# Mutating a nanobody against a DUF2218 protein

The starting design is a 125-residue nanobody modelled against a DUF2218 domain-containing protein from Gammaproteobacteria.

Target: MSEQQFTPQLNRVAQVKTPNGSKYLQRLCKHFAHRVSADWDENRGNICFAEGTCTLQADALGLQMICSADSEQELVEIVDTIDRHFIRFAKAEAPELIWQ

Starting nanobody: EVQLVESGGGLVQPGGSLRLSCAASGFTFEYARMYWVRQAPGKGLEWVSEISMLGGTTKYPQSVRGRFTISRDNAKNTLYLQMNSLRPEDTAVYYCAKAPDLTKLTEDLLGSAVRGQGTLVTVSS

This is the structural model for those sequences.
Amino acid sequence: MSEQQFTPQLNRVAQVKTPNGSKYLQRLCKHFAHRVSADWDENRGNICFAEGTCTLQADALGLQMICSADSEQELVEIVDTIDRHFIRFAKAEAPELIWQ
Amino acid sequence: EVQLVESGGGLVQPGGSLRLSCAASGFTFEYARMYWVRQAPGKGLEWVSEISMLGGTTKYPQSVRGRFTISRDNAKNTLYLQMNSLRPEDTAVYYCAKAPDLTKLTEDLLGSAVRGQGTLVTVSS
């Protein structure tokens, strides 16, 4: 254990083309809200873990998700967590999800 | 309600090994950064190890580095501490712990950690 230090955050971004962007945003945020800190409306959301955060924005064309963390290893864990839940929630449509 | 139940402590000779387990319930274990802390007789709480929610990052103080290994099994909601090359100074009650919120624990706030009843490890000939 060490003191927390603020460093420039790393991020990864996914853009998902889907007519269901708001539906997926709300389901992700609702799932996490009882377990971690999360807030959202139909068009935006924010999910906070100890390792980092995921911000979400939805419109008629799709969903953008941005995961951020202080280290690459922590960032990978946030991305994996969000990715696995999105895939489960979007199973019927199975839209393409690629992180950059 | 959060429950953490430690087990696996006991009496062991110097140089020996023990594996501690912690059964977690009442919260979503896989979203929590987890810690081991210990309290030697007559001493304050000491941080022993920490592990990120998926296990990709582990950290240790110099006093145990190379001898202790933290791990987790998120499918079983269980945290582990493998302790090798044990020394008399490792004698302590060991606690599985998490922050009361979702932030990282800082060393000055160890007393605020959510922890179980602990498991006693005694290293003696």

All structures and outcomes here are computed, and none has been confirmed by experiment. Residues are numbered sequentially along each chain, without an antibody numbering scheme.

The nanobody sits against helices and a neighbouring strand and loop. In CDR1, its Tyr31 hydrogen-bonds to target His31 and His85, while its Arg33 pairs with target Glu51 and Glu74. CDR2 gathers around target Glu77, and CDR3 lies against target Val36, Ala50 and Glu74. Several binder residues also surround the target's N-terminal Met1.

Each round makes one binder mutation in the reference, the best design so far, which is initially the starting nanobody.

## Round 1: Ser52→Ala

Binder Ser52, in CDR2, rests against target Glu51 and hydrogen-bonds to Glu77. What happens when alanine takes its place?

Prediction: A large predicted loss, so serine stays. The variant cannot be placed reliably on the target. Alanine lacks a hydroxyl, which suggests that the bond to Glu77 helps anchor the loop.

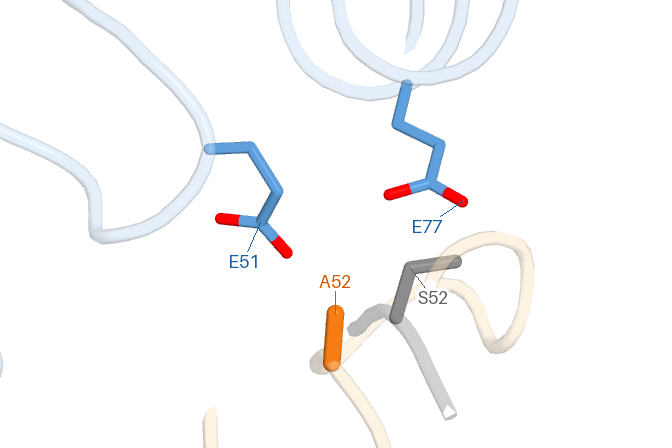
Ser52→Ala beside target Glu51 and Glu77, with the old side chain gray, the new one orange and target residues blue. Throughout, dashed lines are the polar contacts of just the one model drawn; the description keeps to bonds found in a majority of the models.

## Round 2: Leu102→Phe

In CDR3, binder Leu102 touches target Val36 and shares a backbone hydrogen bond with Ala50. How does phenylalanine compare?

Prediction: Predicted affinity is about the same, and the reference stands. Phenylalanine keeps both contacts and also reaches target Arg35, apparently adding too little to matter in this design.

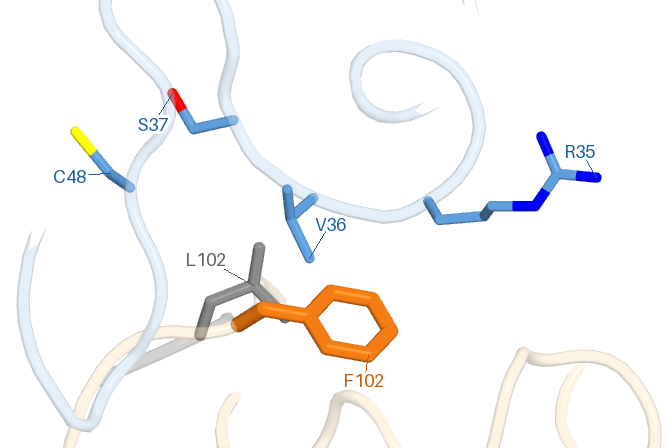
Leu102→Phe with target Arg35, Val36, Ser37 and Cys48.

## Round 3: Leu54→His

Binder Leu54, in CDR2, lies against target Glu77 and Asp80, with its backbone hydrogen-bonded to Glu77. What does histidine do here?

Prediction: The mutation is predicted to be harmful and is dropped. Histidine keeps the Glu77 contacts and hydrogen-bonds to target Thr81 but leaves Asp80, while binder Leu102 picks up target Ser37. The new bond may not repay the loss of leucine's packing.

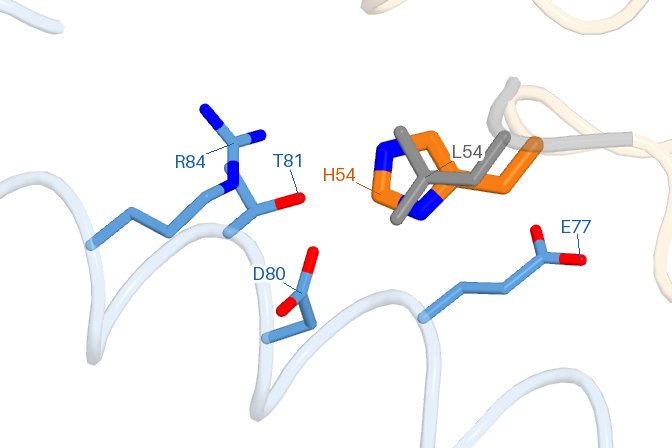
Leu54→His with target Glu77, Asp80, Thr81 and Arg84.

## Round 4: Thr28→Ser

Binder Thr28, in CDR1, leans on target Arg35. Serine keeps the hydroxyl and omits the methyl group. Does that matter?

Prediction: Predicted affinity is higher, and Ser28 enters the reference. Serine still touches Arg35, and binder Tyr31 now reaches target Thr81. The smaller residue may let CDR1 settle more closely against the helices.

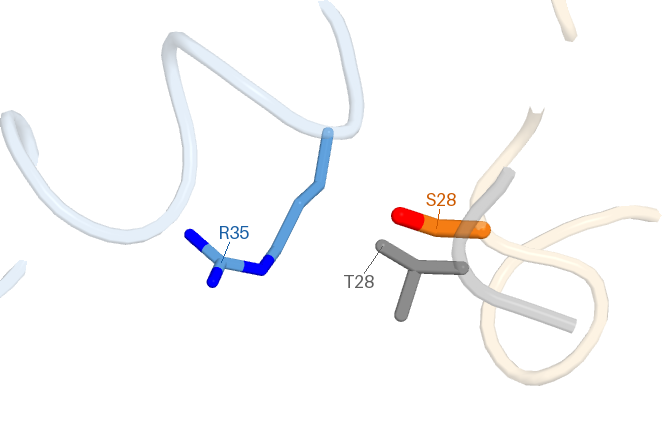
Thr28→Ser beside target Arg35.

## Round 5: Leu102→Tyr

In the current reference, binder Leu102 contacts only target Val36. What follows from putting tyrosine there?

Prediction: The change is predicted to be harmless but no improvement, so leucine remains. Tyrosine lies against target Arg35 and Val36, hydrogen-bonds to the Arg35 backbone and forms a backbone bond with Ala50. The cost of taking its hydroxyl out of water may offset these additions.

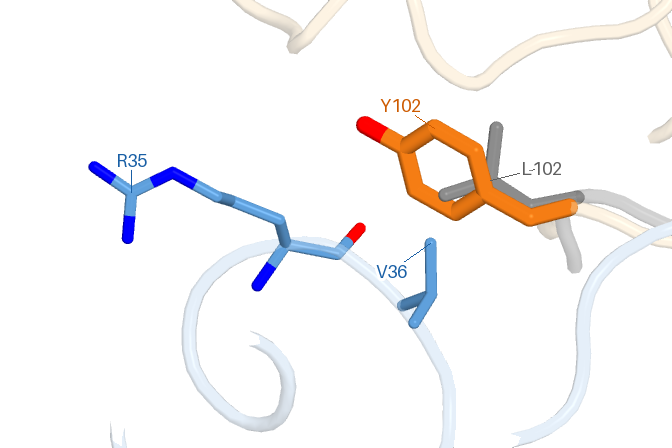
Leu102→Tyr with target Arg35 and Val36.

## Round 6: Met53→His

Binder Met53, in CDR2, nestles among target Phe49, Glu51, Glu77 and Ile78, and its backbone hydrogen-bonds to Glu51. How does histidine fare?

Prediction: Predicted affinity is much lower, and methionine is retained. Histidine keeps the backbone bond and adds hydrogen bonds to target Glu51 and Thr81, but loses Phe49 and Ile78. Binder Tyr31 also leaves target Val36. A rigid polar ring seems a poor substitute for a flexible chain that reaches hydrophobic residues.

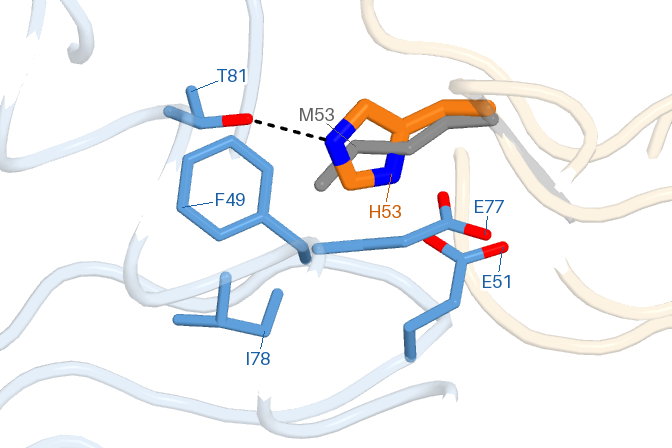
Met53→His among target Phe49, Glu51, Glu77, Ile78 and Thr81.

## Round 7: Leu102→Phe

Binder Leu102 still touches only target Val36. What does phenylalanine do now that the binder carries Ser28?

Prediction: A predicted gain, which brings Phe102 into the reference. The ring meets target Arg35 and Val36, and the backbone bonds to Ala50. That bond is an addition here, whereas leucine already had it in round 2. Tyrosine added it too without benefit, however, so contacts alone do not explain the result.

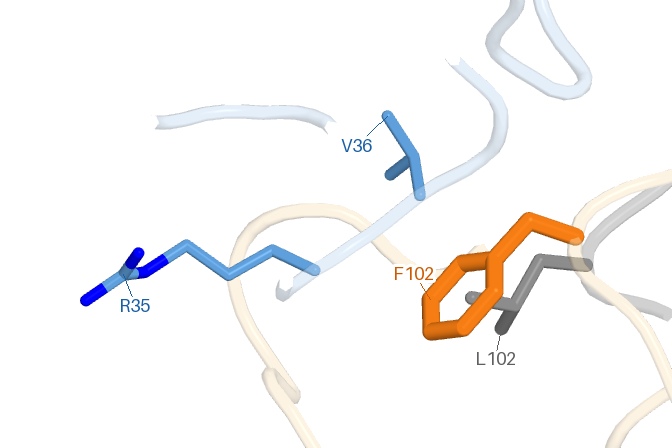
Leu102→Phe with target Arg35 and Val36.

## Round 8: Met53→Lys

Binder Met53 touches both hydrophobic target residues, Phe49 and Ile78, and acidic ones, Glu51 and Glu77. How does positively charged lysine suit this mixture?

Prediction: Lysine is predicted to be very harmful, and the reference is unchanged. No dependable binding arrangement emerges. Burying a charge beside Phe49 and Ile78 probably costs more than the glutamates return.

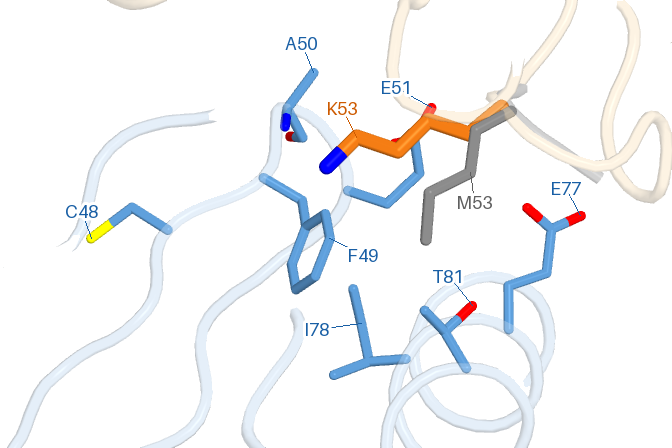
Met53→Lys laid onto the earlier design's pose, with target Cys48, Phe49, Ala50, Glu51, Glu77, Ile78 and Thr81.

## Round 9: Thr57→Val

In the reference, binder Thr57 of CDR2 touches target Gln73. What is the effect of valine, which has a methyl in place of the hydroxyl?

Prediction: The mutation is predicted to be helpful, and Val57 is carried forward. Valine keeps the Gln73 contact, while binder Leu105 loses target Met1. A nonpolar group may be easier to bury here, although no new contact accounts for the gain.

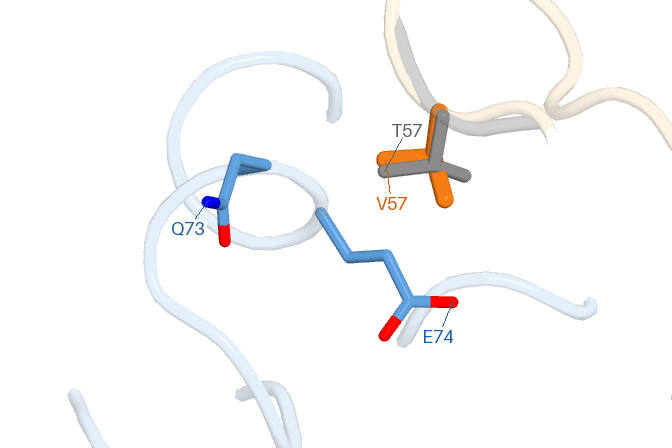
Thr57→Val near target Gln73 and Glu74.

## Round 10: Met53→Lys

With Val57 in place, binder Met53 still sits among target Phe49, Glu51, Glu77 and Ile78. How does lysine fare in this background?

Prediction: Again the predicted loss is large, so Met53 stays. The complex is too uncertain to read contacts from. The repeat suggests that the difficulty lies in the partly hydrophobic site itself.

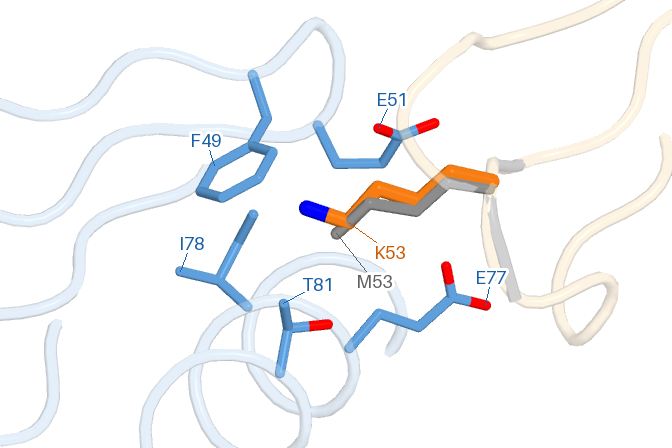
Met53→Lys laid onto the earlier design's pose, with target Phe49, Glu51, Glu77, Ile78 and Thr81.

## Round 11: Val57→Phe

Binder Val57 rests on target Gln73. What changes with the larger phenylalanine?

Prediction: Predicted affinity holds roughly level, and valine is kept. The ring touches target Gln73 and Glu74, and the backbones of binder Met53 and Gly55 gain hydrogen bonds to target Glu77. Binder Tyr31 loses target Phe49, so the changes may cancel.

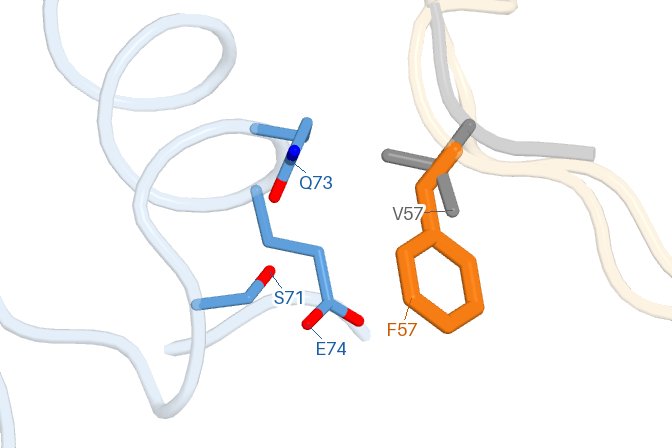
Val57→Phe with target Ser71, Gln73 and Glu74.

## Round 12: Arg33→Lys

Binder Arg33, in CDR1, lies against target Ala50 and forms salt bridges with Glu51 and Glu74. How does lysine, with the same charge, compare?

Prediction: Predicted affinity is lower, so arginine remains. Lysine touches Ala50 and Glu51 but forms a salt bridge only with Glu74. Binder Lys104 loses its own bridge to target Glu74, and binder Tyr31 leaves target Phe49. Arginine's broad guanidinium group probably spans the two acids better than a single amine.

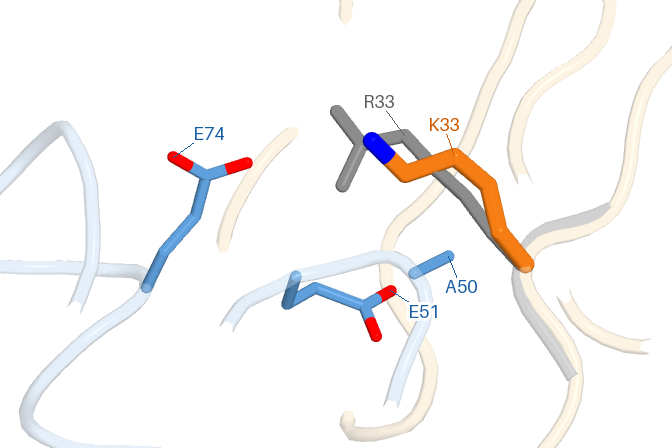
Arg33→Lys with target Ala50, Glu51 and Glu74.

## Round 13: Arg33→Phe

Binder Arg33 presents a flat, charged group to target Glu51 and Glu74. What happens with the flat, neutral ring of phenylalanine?

Prediction: A large predicted loss leaves the reference as it is. The nanobody has no trustworthy placement on the target. The ring presumably crowds the two glutamates without balancing their charge.

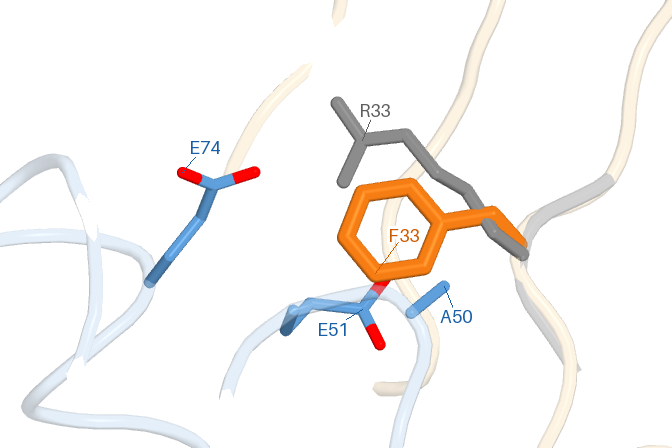
Arg33→Phe laid onto the earlier design's pose, with target Ala50, Glu51 and Glu74.

## Round 14: Arg33→Val

The long side chain of binder Arg33 contacts target Ala50 and both glutamates. What does short, branched valine do?

Prediction: Valine is predicted to be strongly harmful and is set aside. It touches only target Glu51, with no salt bridge. Elsewhere, binder Met53 gains a backbone bond to target Glu77 and binder Lys104 meets target Glu51, but binder Tyr31, Ser52 and Met53 lose target Phe49, Glu51 and Ile78, respectively. Removing the bridges appears to unsettle the surrounding packing.

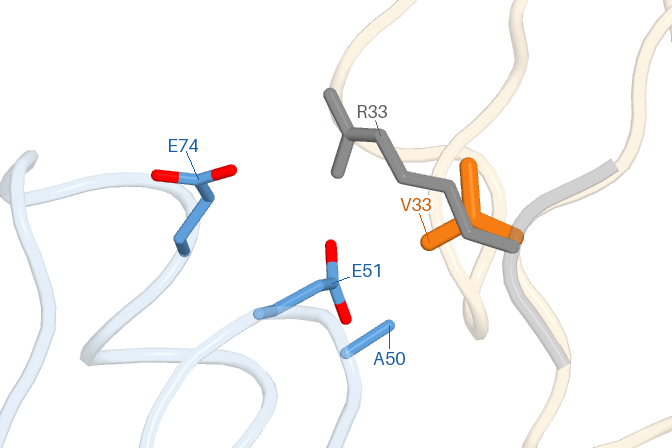
Arg33→Val with target Ala50, Glu51 and Glu74.

## Round 15: Arg33→Asn

Binder Arg33 offers target Glu51 and Glu74 both charge and hydrogen-bond donors. What is the result with asparagine, a neutral donor?

Prediction: Predicted affinity is far lower, and Arg33 stays. Asparagine touches only target Ala50. Binder Tyr31, Trp47 and Met53 also lose their packing against target Phe49, Met1 and Glu51, respectively. Polarity without reach or charge seems insufficient.

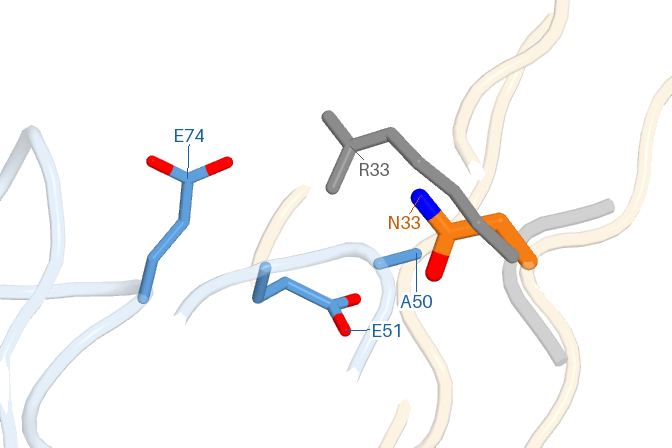
Arg33→Asn with target Ala50, Glu51 and Glu74.

## Round 16: Gly55→Asn

Binder Gly55, in CDR2, only grazes target Glu77. What comes of giving it an asparagine side chain?

Prediction: The predicted loss is large, and glycine is kept. Asparagine likewise just brushes Glu77. Binder Lys104 gains a salt bridge to target Asp70, but binder Tyr31 loses its hydrogen bonds to target His31 and His85 and its packing against His85. Local contacts do not explain this, though glycine may permit a loop shape that seats the whole nanobody.

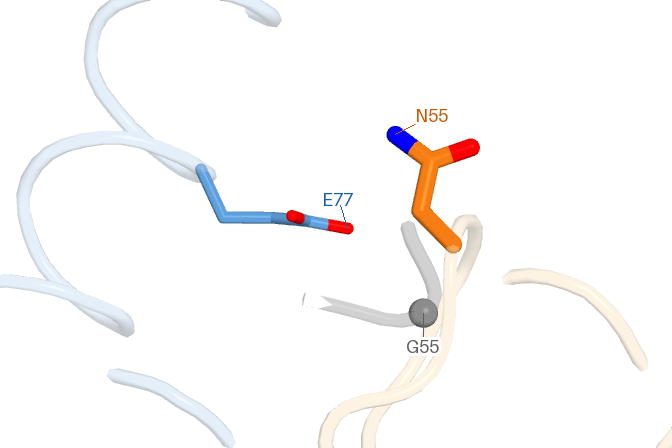
Gly55→Asn beside target Glu77.

## The final design: Thr28→Ser + Thr57→Val + Leu102→Phe

The best design in the series is the reference set in round 9. Its predicted affinity is much higher than that of the start, and its interface is modelled with confidence.

Final nanobody: EVQLVESGGGLVQPGGSLRLSCAASGFSFEYARMYWVRQAPGKGLEWVSEISMLGGVTKYPQSVRGRFTISRDNAKNTLYLQMNSLRPEDTAVYYCAKAPDFTKLTEDLLGSAVRGQGTLVTVSS

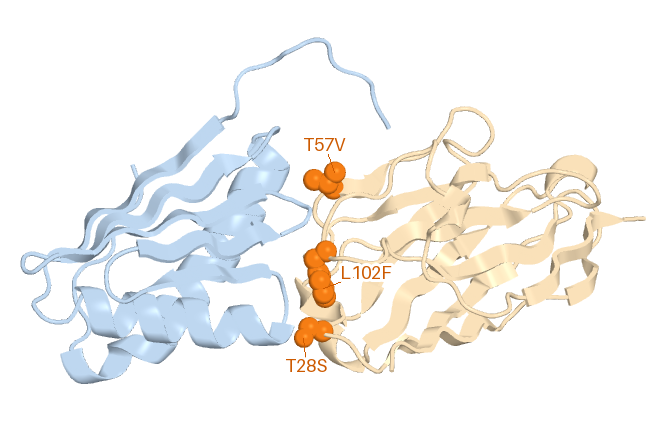
The whole final complex, with the target pale blue, the binder pale orange and the side chains that differ from the start as orange spheres.

## What this target wants from a binder

The predictions favor a binder that engages the target's acidic residues while reaching the hydrophobic ones beside them. Binder position 33 calls for arginine, bridging target Glu51 and Glu74. Binder Ser52 supplies a hydroxyl to target Glu77, and binder Met53 extends a flexible, nonpolar chain to target Phe49 and Ile78. Binder Tyr31 makes broad contacts, including with target His31 and His85, although no mutation tests it directly.

Around this core, the predictions favor a small serine at binder position 28, nonpolar valine or phenylalanine at 57, and phenylalanine at 102, whose benefit appears only with Ser28 present.

They argue against replacing binder Arg33 even with lysine, removing the hydroxyl at 52, putting histidine or lysine at 53, and exchanging Leu54 for histidine or Gly55 for asparagine. Extra hydrogen bonds alone are a poor guide to predicted affinity, especially when they come at the expense of hydrophobic packing.